The target was an acyl-CoA thioesterase from Nonomuraea, a member of an enzyme family that hydrolyzes acyl-CoA thioesters.

Target sequence: MVRFADIDSLGHVNNVRFLDYLEDARFEMFHLDPHRAGDGPFSSLVVAKHEIEYRRPLDFRAEPVRVETWVTEIRAVRFTLEHQILDDHDLYVTARSVIVAYDVKRGAPRRLNEDELAYLKRFAE

The site combined an exposed strand edge with a neighboring helix and loops. A 67-residue minibinder paired its third strand with that edge and laid its helix alongside.

Starting binder: GEKKIRVTMTVKFKTDGRERPMTFTFEAESIEEANRITASIVRAVIASHRSGTRVIQENEFEPVDDE

Predicted structure:
């Protein structure tokens, strides 16, 4: 998935905008939007961990950047996403997110179901 | 229904070669609210940074029972 990056008032894409692009990528893939309930094809997911590294500033330009997202680890109750924001020449942002499936009635982690596992495997390395 | 959730969120970020850990604890009425609040906090932390930083967010969730 490729998206054009926004430009802040200083002529660089600000770091909050990169976070927005990572959140949009997760929403498009999993309906995991922190500003909406995670109620798409996956029931109730929480973010246990984000690691984000802003490696290189992105200047305003006409050419798009790509957001690449994939699954690197699948466990019984959790999975890990990796993200990169890049173009053919440079890597601007790397990120890793640990996502946990949650049972809202028990208030505890739950197992990923067969449909969720099958979906995650489509995006695994 | 859903149980209240106590969230303990740790954010570590590096600005100007220094690491600045912060911890936030709050209760949310739902998992959706917990996700919204943690996202808002990390956005505010990032918005106060210059470029070239590294951010690590870790969240722990505990149900708030029997109250």
């Amino acid at each position: 998935m490729v998206r054009f990056a926004d430009i802040d008032s200083l002529g660089h894409v600000n770091n909050v905008r990169f976070l927005d692009y990572l959140e949009d990528a997760r929403f498009e893939m999993f309906h995991l939007d922190p500003h909406r309930a995670g109620d798409g094809p996956f029931s109730s997911l929480v973010v246990a961990k984000h690691e984000i590294e802003y490696r290189r500033p992105l200047d305003f330009r006409a050419e798009p950047v790509r957001v690449e997202t994939w699954v690197t680890e699948i466990r019984a109750v959790r999975f890990t996403l990796e993200h990169q924001i890049l173009d053919d020449h440079d890597l601007y942002v790397t990120a890793r997110s640990v996502i946990v499936a949650y049972d809202v009635k028990r208030g505890a982690p739950r197992r990923l179901n067969e449909d969720e596992l099958a979906y995650l495997k489509r995006f695994a390395e | 229904g859903e149980k209240k959730i106590r969230v303990t969120m740790t954010v570590k970020f590096k600005t100007d070669g220094r690491e600045r850990p912060m911890t936030f604890t709050f209760e949310a009425e739902s998992i959706e609210e917990a996700n919204r609040i943690t996202a808002s906090i990390v956005r505010a932390v990032i918005a106060s940074h210059r470029s070239g930083t590294r951010v690590i967010q870790e969240n722990e969730f505990e149900p708030v029972d029997d109250e």

All structures and outcomes here came from computational prediction, and none was measured in a lab.

## Mutant 1: E58L

Binder E58, in the third strand, lay against target K49 and formed a salt bridge with it. The prediction for E58L was unfavorable. Leucine still touched K49, but a hydrocarbon side chain probably suited that positive neighbor less than an acid did.

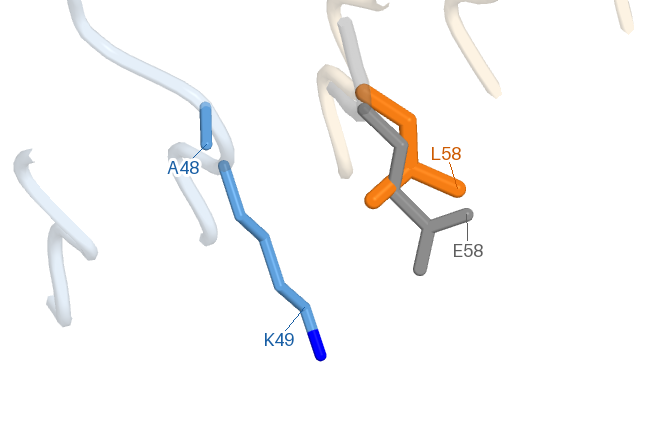
E58L near target A48 and K49, with the old side chain gray, the new one orange and target residues blue. Throughout, dashed lines are the polar contacts of just the one model drawn; only those that persist from model to model count as bonds in the text.

## Mutant 2: R43V

R43, on the binder helix, touched target V16 and formed salt bridges with D20 and E23. For the binder carrying R43V, predicted association was strongly disfavored relative to the starting design. No reliable bound arrangement emerged. A short, neutral valine presumably could neither reach nor complement the acidic patch.

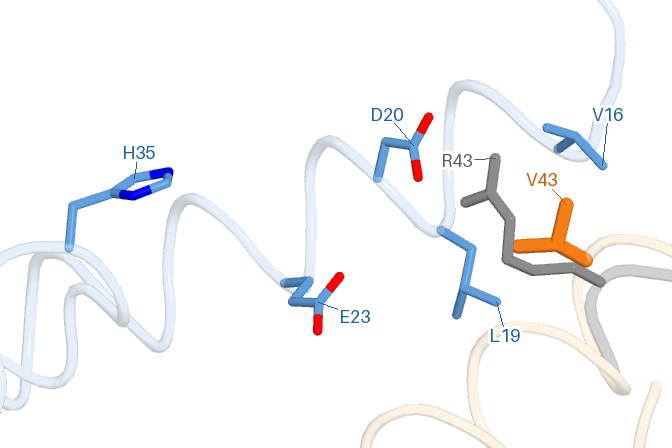
R43V beside target V16, L19, D20 and E23.

## Mutant 3: R36A

Binder R36, also helical, had no consistent target contact. R36A seemed to leave predicted affinity intact. Alanine made no steady contact either, although binder F61 picked up target V47. The arginine appeared dispensable, and the starting design remained the best so far.

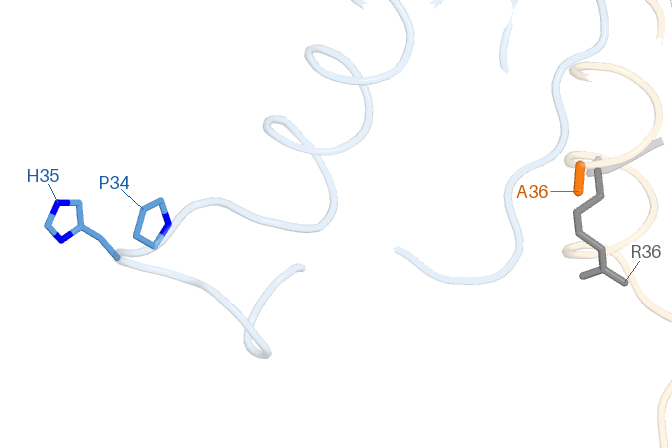
R36A with target P34 and H35.

## Mutant 4: E32F

E32, early in the binder helix, rested against target A37. E32F came out favorable in the prediction and was carried forward. The ring lay against target S44 and V104, probably burying more nonpolar surface than glutamate could. Elsewhere, binder K3 and I5 reached target G107, while binder N35 traded its hydrogen bond to the L45 backbone for contact with V46.

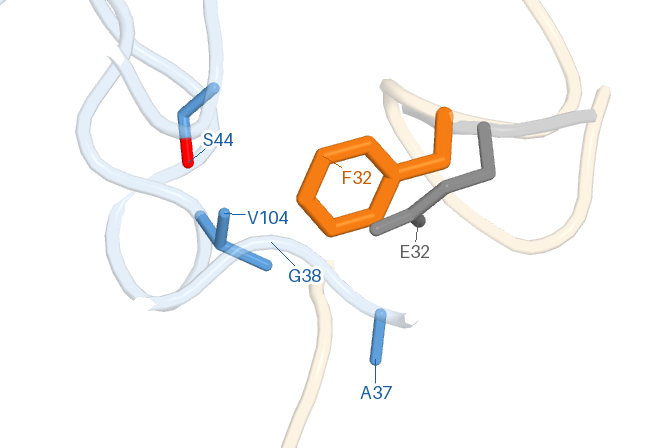
E32F among target A37, G38, S44 and V104.

## Mutant 5: R50L/F61D

Binder loop residue R50 only grazed target S9 and N15, while F61, in the third strand, sat against target V46 and Y102. With R50L/F61D, modelled association was heavily disfavored relative to the best design so far. The binder could not be placed with confidence. Putting a charge on a hydrophobic patch was a plausible cause, but neither edit was tested alone.

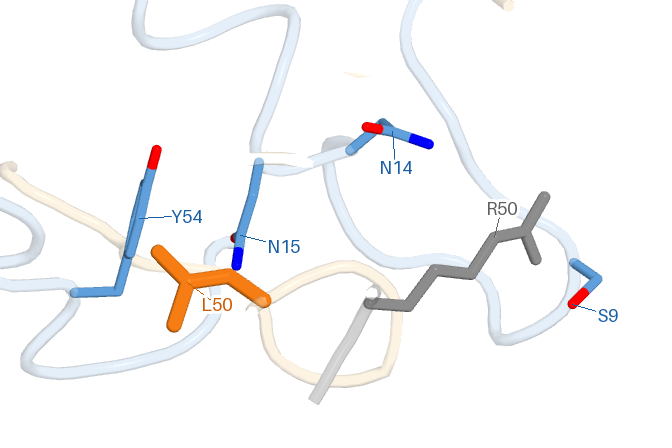
R50L overlaid on the earlier design's pose, with target S9, N14, N15 and Y54.

## Mutant 6: G52V

G52, in the loop before the binder's third strand, brushed target N15 and Y54. G52V seemed to enhance predicted affinity and was kept alongside E32F. Valine settled against Y54, and its backbone hydrogen-bonded to N15. A small hydrophobic side chain likely filled space that glycine had left empty.

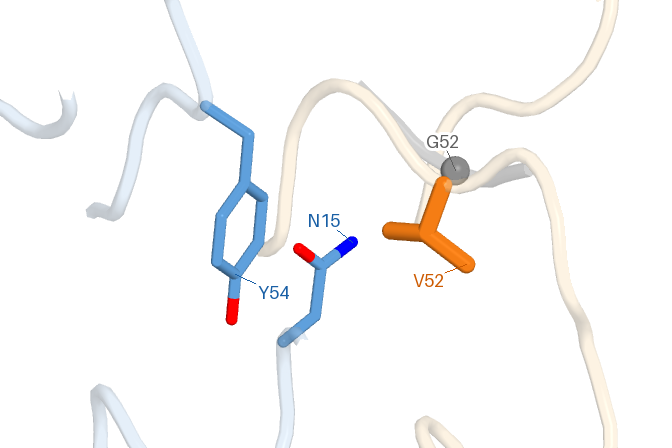
G52V next to target N15 and Y54.

## Mutant 7: I46V

Binder I46 faced the target helix, touching N15, V16 and L19. I46V had essentially no computed effect and was not kept. Valine reached the same residues, suggesting that isoleucine's extra carbon added little.

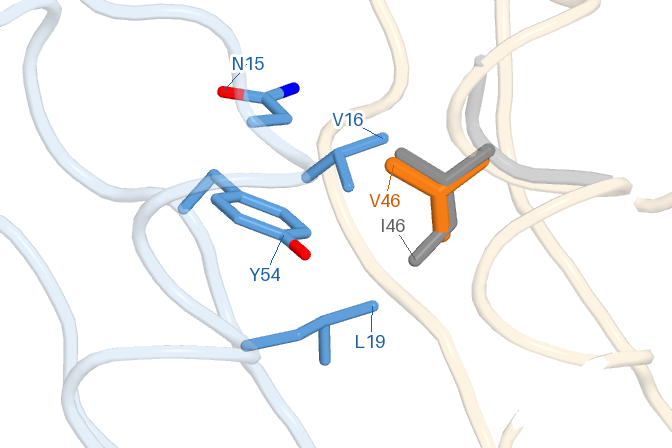
I46V with target N15, V16, L19 and Y54.

## Mutant 8: V42K/F61V

V42, on the binder helix, skimmed target L19, and binder F61 covered target V46 and Y102. For this pair of edits, predicted association was disfavored relative to the best design so far.

K42 reached target L19 and H50, while V61 retained only Y102. Binder F32 gained target P34, H35 and R36, but binder I5 lost G107, and binder N35 lost both V46 and a hydrogen bond to the V47 backbone. Either the smaller side chain at 61 or a charge beside L19 could have been responsible.

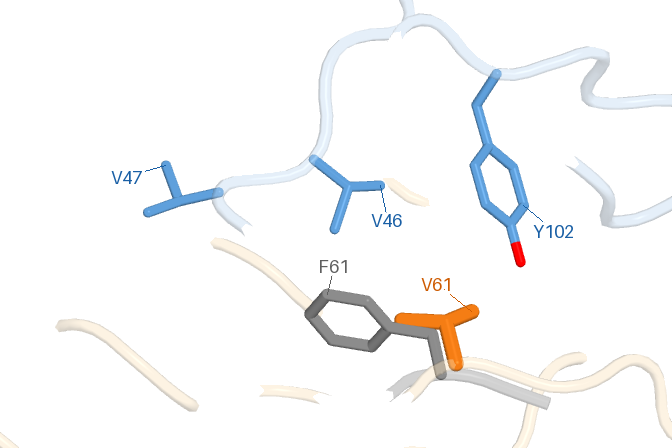
F61V near target V46, V47 and Y102.

## Mutant 9: F32E

Binder F32 now touched target A37, S44 and V104, and F32E restored the original residue. The edit seemed to diminish predicted affinity, so phenylalanine stayed.

Glutamate found no steady partner. Binder I5, N35 and F61 lost target G107, V46 and Y102, respectively. In exchange, binder I31 touched S44, F61 touched V47, and N35 regained its bond to the L45 backbone. The reversal supported the idea that the ring helped seat this end of the binder.

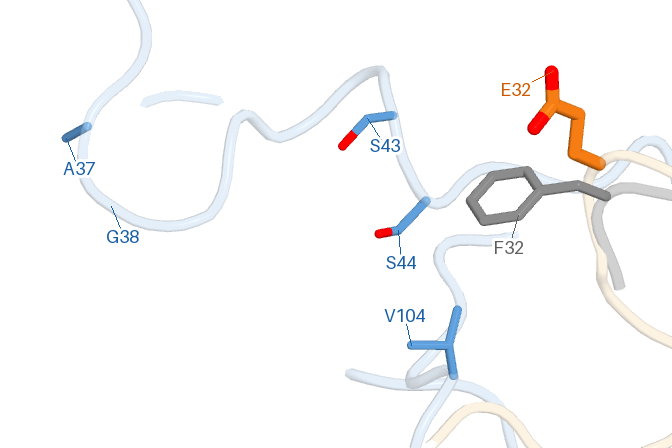
F32E among target A37, S43, S44 and V104.

## Mutant 10: V42L/R54S

Binder V42 made only glancing contact with target L19, while R54, in the third strand, formed a salt bridge with target E53. The computed verdict on V42L/R54S was favorable, and both edits joined the best design so far.

L42 rested against L19, whereas S54 only brushed target I52, E53 and Y54. Better hydrophobic packing may have outweighed the lost salt bridge, though the two edits' contributions were not separated.

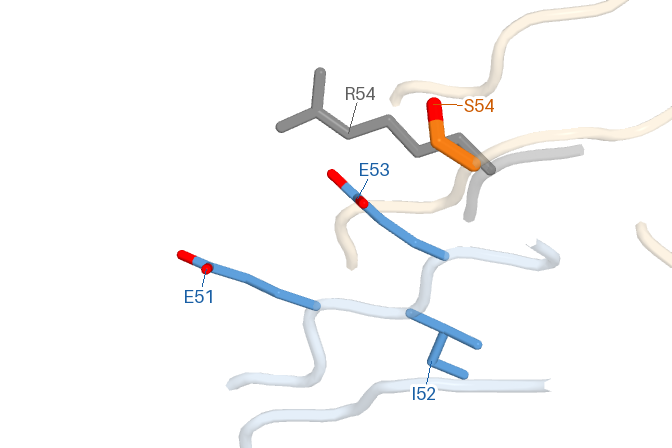
R54S opposite target E51, I52 and E53.

## Mutant 11: A39F

A39, on the binder helix, scarcely reached target E23. With A39F, predicted association was on par with the best design so far. The ring contacted target L19 and E23, so added contact alone did not explain the result. Alanine stayed.

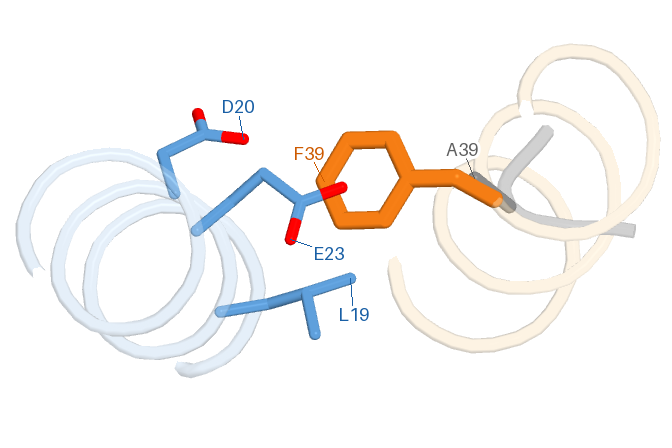
A39F facing target L19, D20 and E23.

## Mutant 12: A39F/Q57S

Binder A39 grazed target E23, while Q57, in the third strand, met target H50 through both packing and backbone hydrogen bonding. A39F/Q57S appeared to leave modelled affinity intact and was not adopted.

F39 again touched L19 and E23. S57 kept the backbone bond but lost the packing, and binder L42 now contacted H50, perhaps compensating.

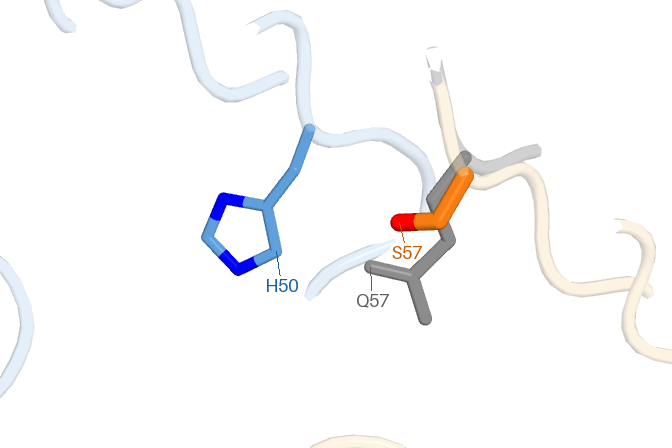
The Q57S edit of this pair, beside target H50.

## Mutant 13: R43K

At this stage, binder R43 lay against target V16 and L19 and formed a salt bridge with D20. R43K was predicted to have no real effect, so arginine stayed. Lysine preserved those contacts and also bridged to target E23. Taken with R43V, this suggested that a long, positive side chain mattered more than arginine specifically.

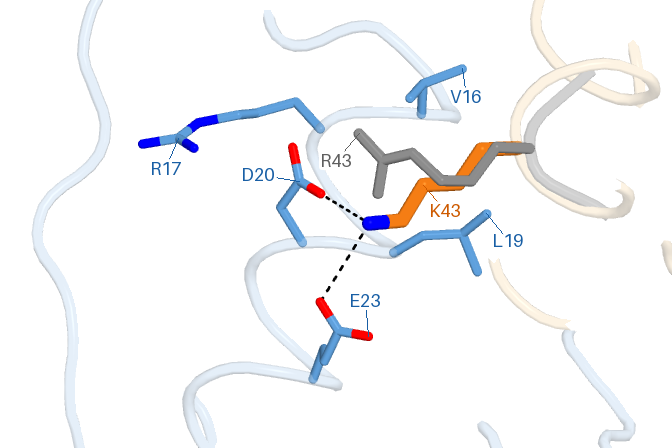
R43K with target V16, L19, D20 and E23.

## Mutant 14: Q57S

Binder Q57, which leaned on target H50 and paired with its backbone, was next edited alone. For the binder carrying Q57S, expected association was about level with the best design so far, and the edit was not kept. The backbone bond survived, and binder L42 again reached H50. The main chain probably did most of the work here.

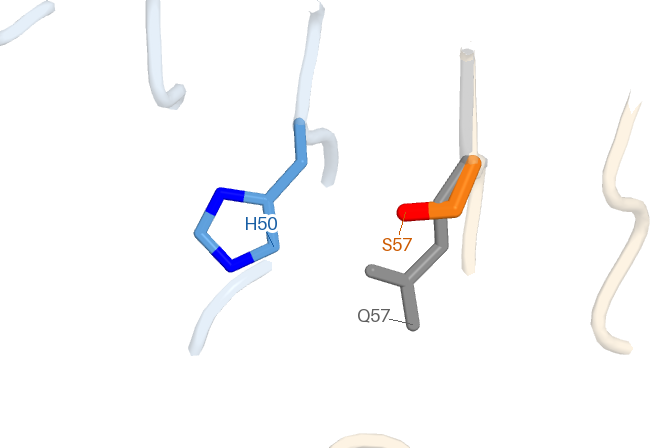
Q57S next to target H50.

## Mutant 15: V52I/V55Y

Binder V52 touched target Y54 and hydrogen-bonded through its backbone to N15, while binder V55 paired with the backbone of target I52. V52I/V55Y seemed to diminish predicted affinity sharply and was dropped.

All those contacts persisted, and Y55 added packing against target I52 and Y54, so the contacts did not explain the loss. Crowding by either larger side chain was one possibility.

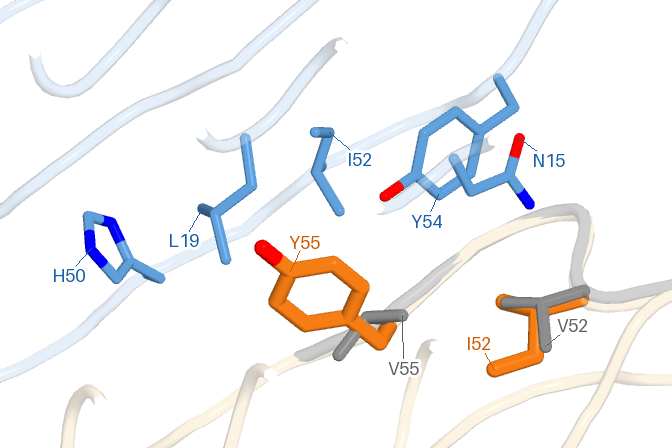
V52I/V55Y among target N15, L19, H50, I52 and Y54.

## Mutant 16: E58D

Binder E58 still lay against target K49 in a salt bridge. E58D was neutral in the prediction, and glutamate stayed. Aspartate touched K49 without forming the bridge. Since leucine had also lost the bridge and fared worse, negative charge or polarity near K49 likely mattered more than the bridge itself.

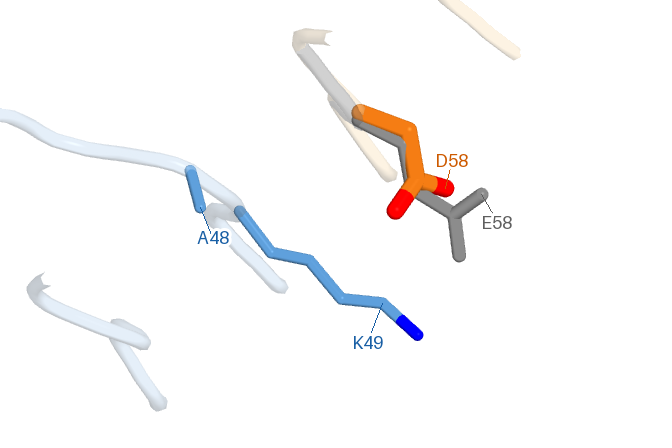
E58D near target A48 and K49.

## What the predictions favored

The best design overall was mutant 10, carrying E32F/V42L/G52V/R54S. It was predicted to be far better than the start, with a confidently modelled interface.

Final binder: GEKKIRVTMTVKFKTDGRERPMTFTFEAESIFEANRITASILRAVIASHRSVTSVIQENEFEPVDDE

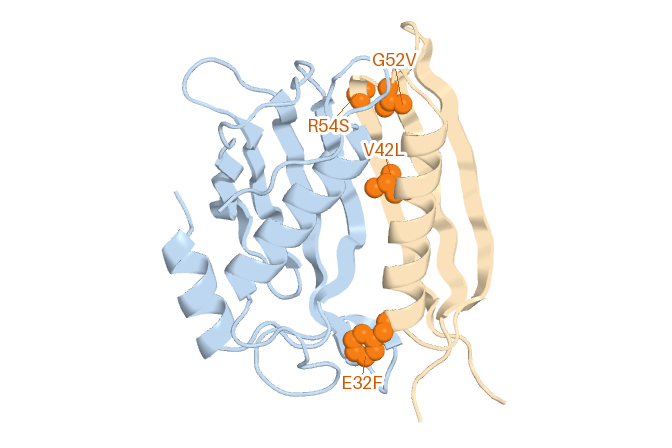
The final complex, with the target pale blue, the binder pale orange and side chains that differ from the start as orange spheres.

The modelled interface rested on strand pairing, with binder T53, V55, Q57 and N59 bonded to the backbones of target Y54, I52, H50 and A48. Around it, the predictions favored matched charges: arginine or lysine at binder 43 facing target D20 and E23, and an acid at binder 58 beside K49.

They also favored hydrophobic side chains of suitable size: phenylalanine at binder 32 against target S44 and V104, valine at 52 against Y54, and isoleucine or valine at 46 against the target helix. Binder L42 on L19 and F61 on V46 and Y102 fit that pattern, though their evidence came only from paired edits. The edits tried at binder 36, 39 and 57 made little difference.

The predictions argued against a short, neutral residue at binder 43, leucine at 58 and glutamate at 32. They also disfavored replacing F61 as part of R50L/F61D or V42K/F61V, and enlarging 52 and 55 together.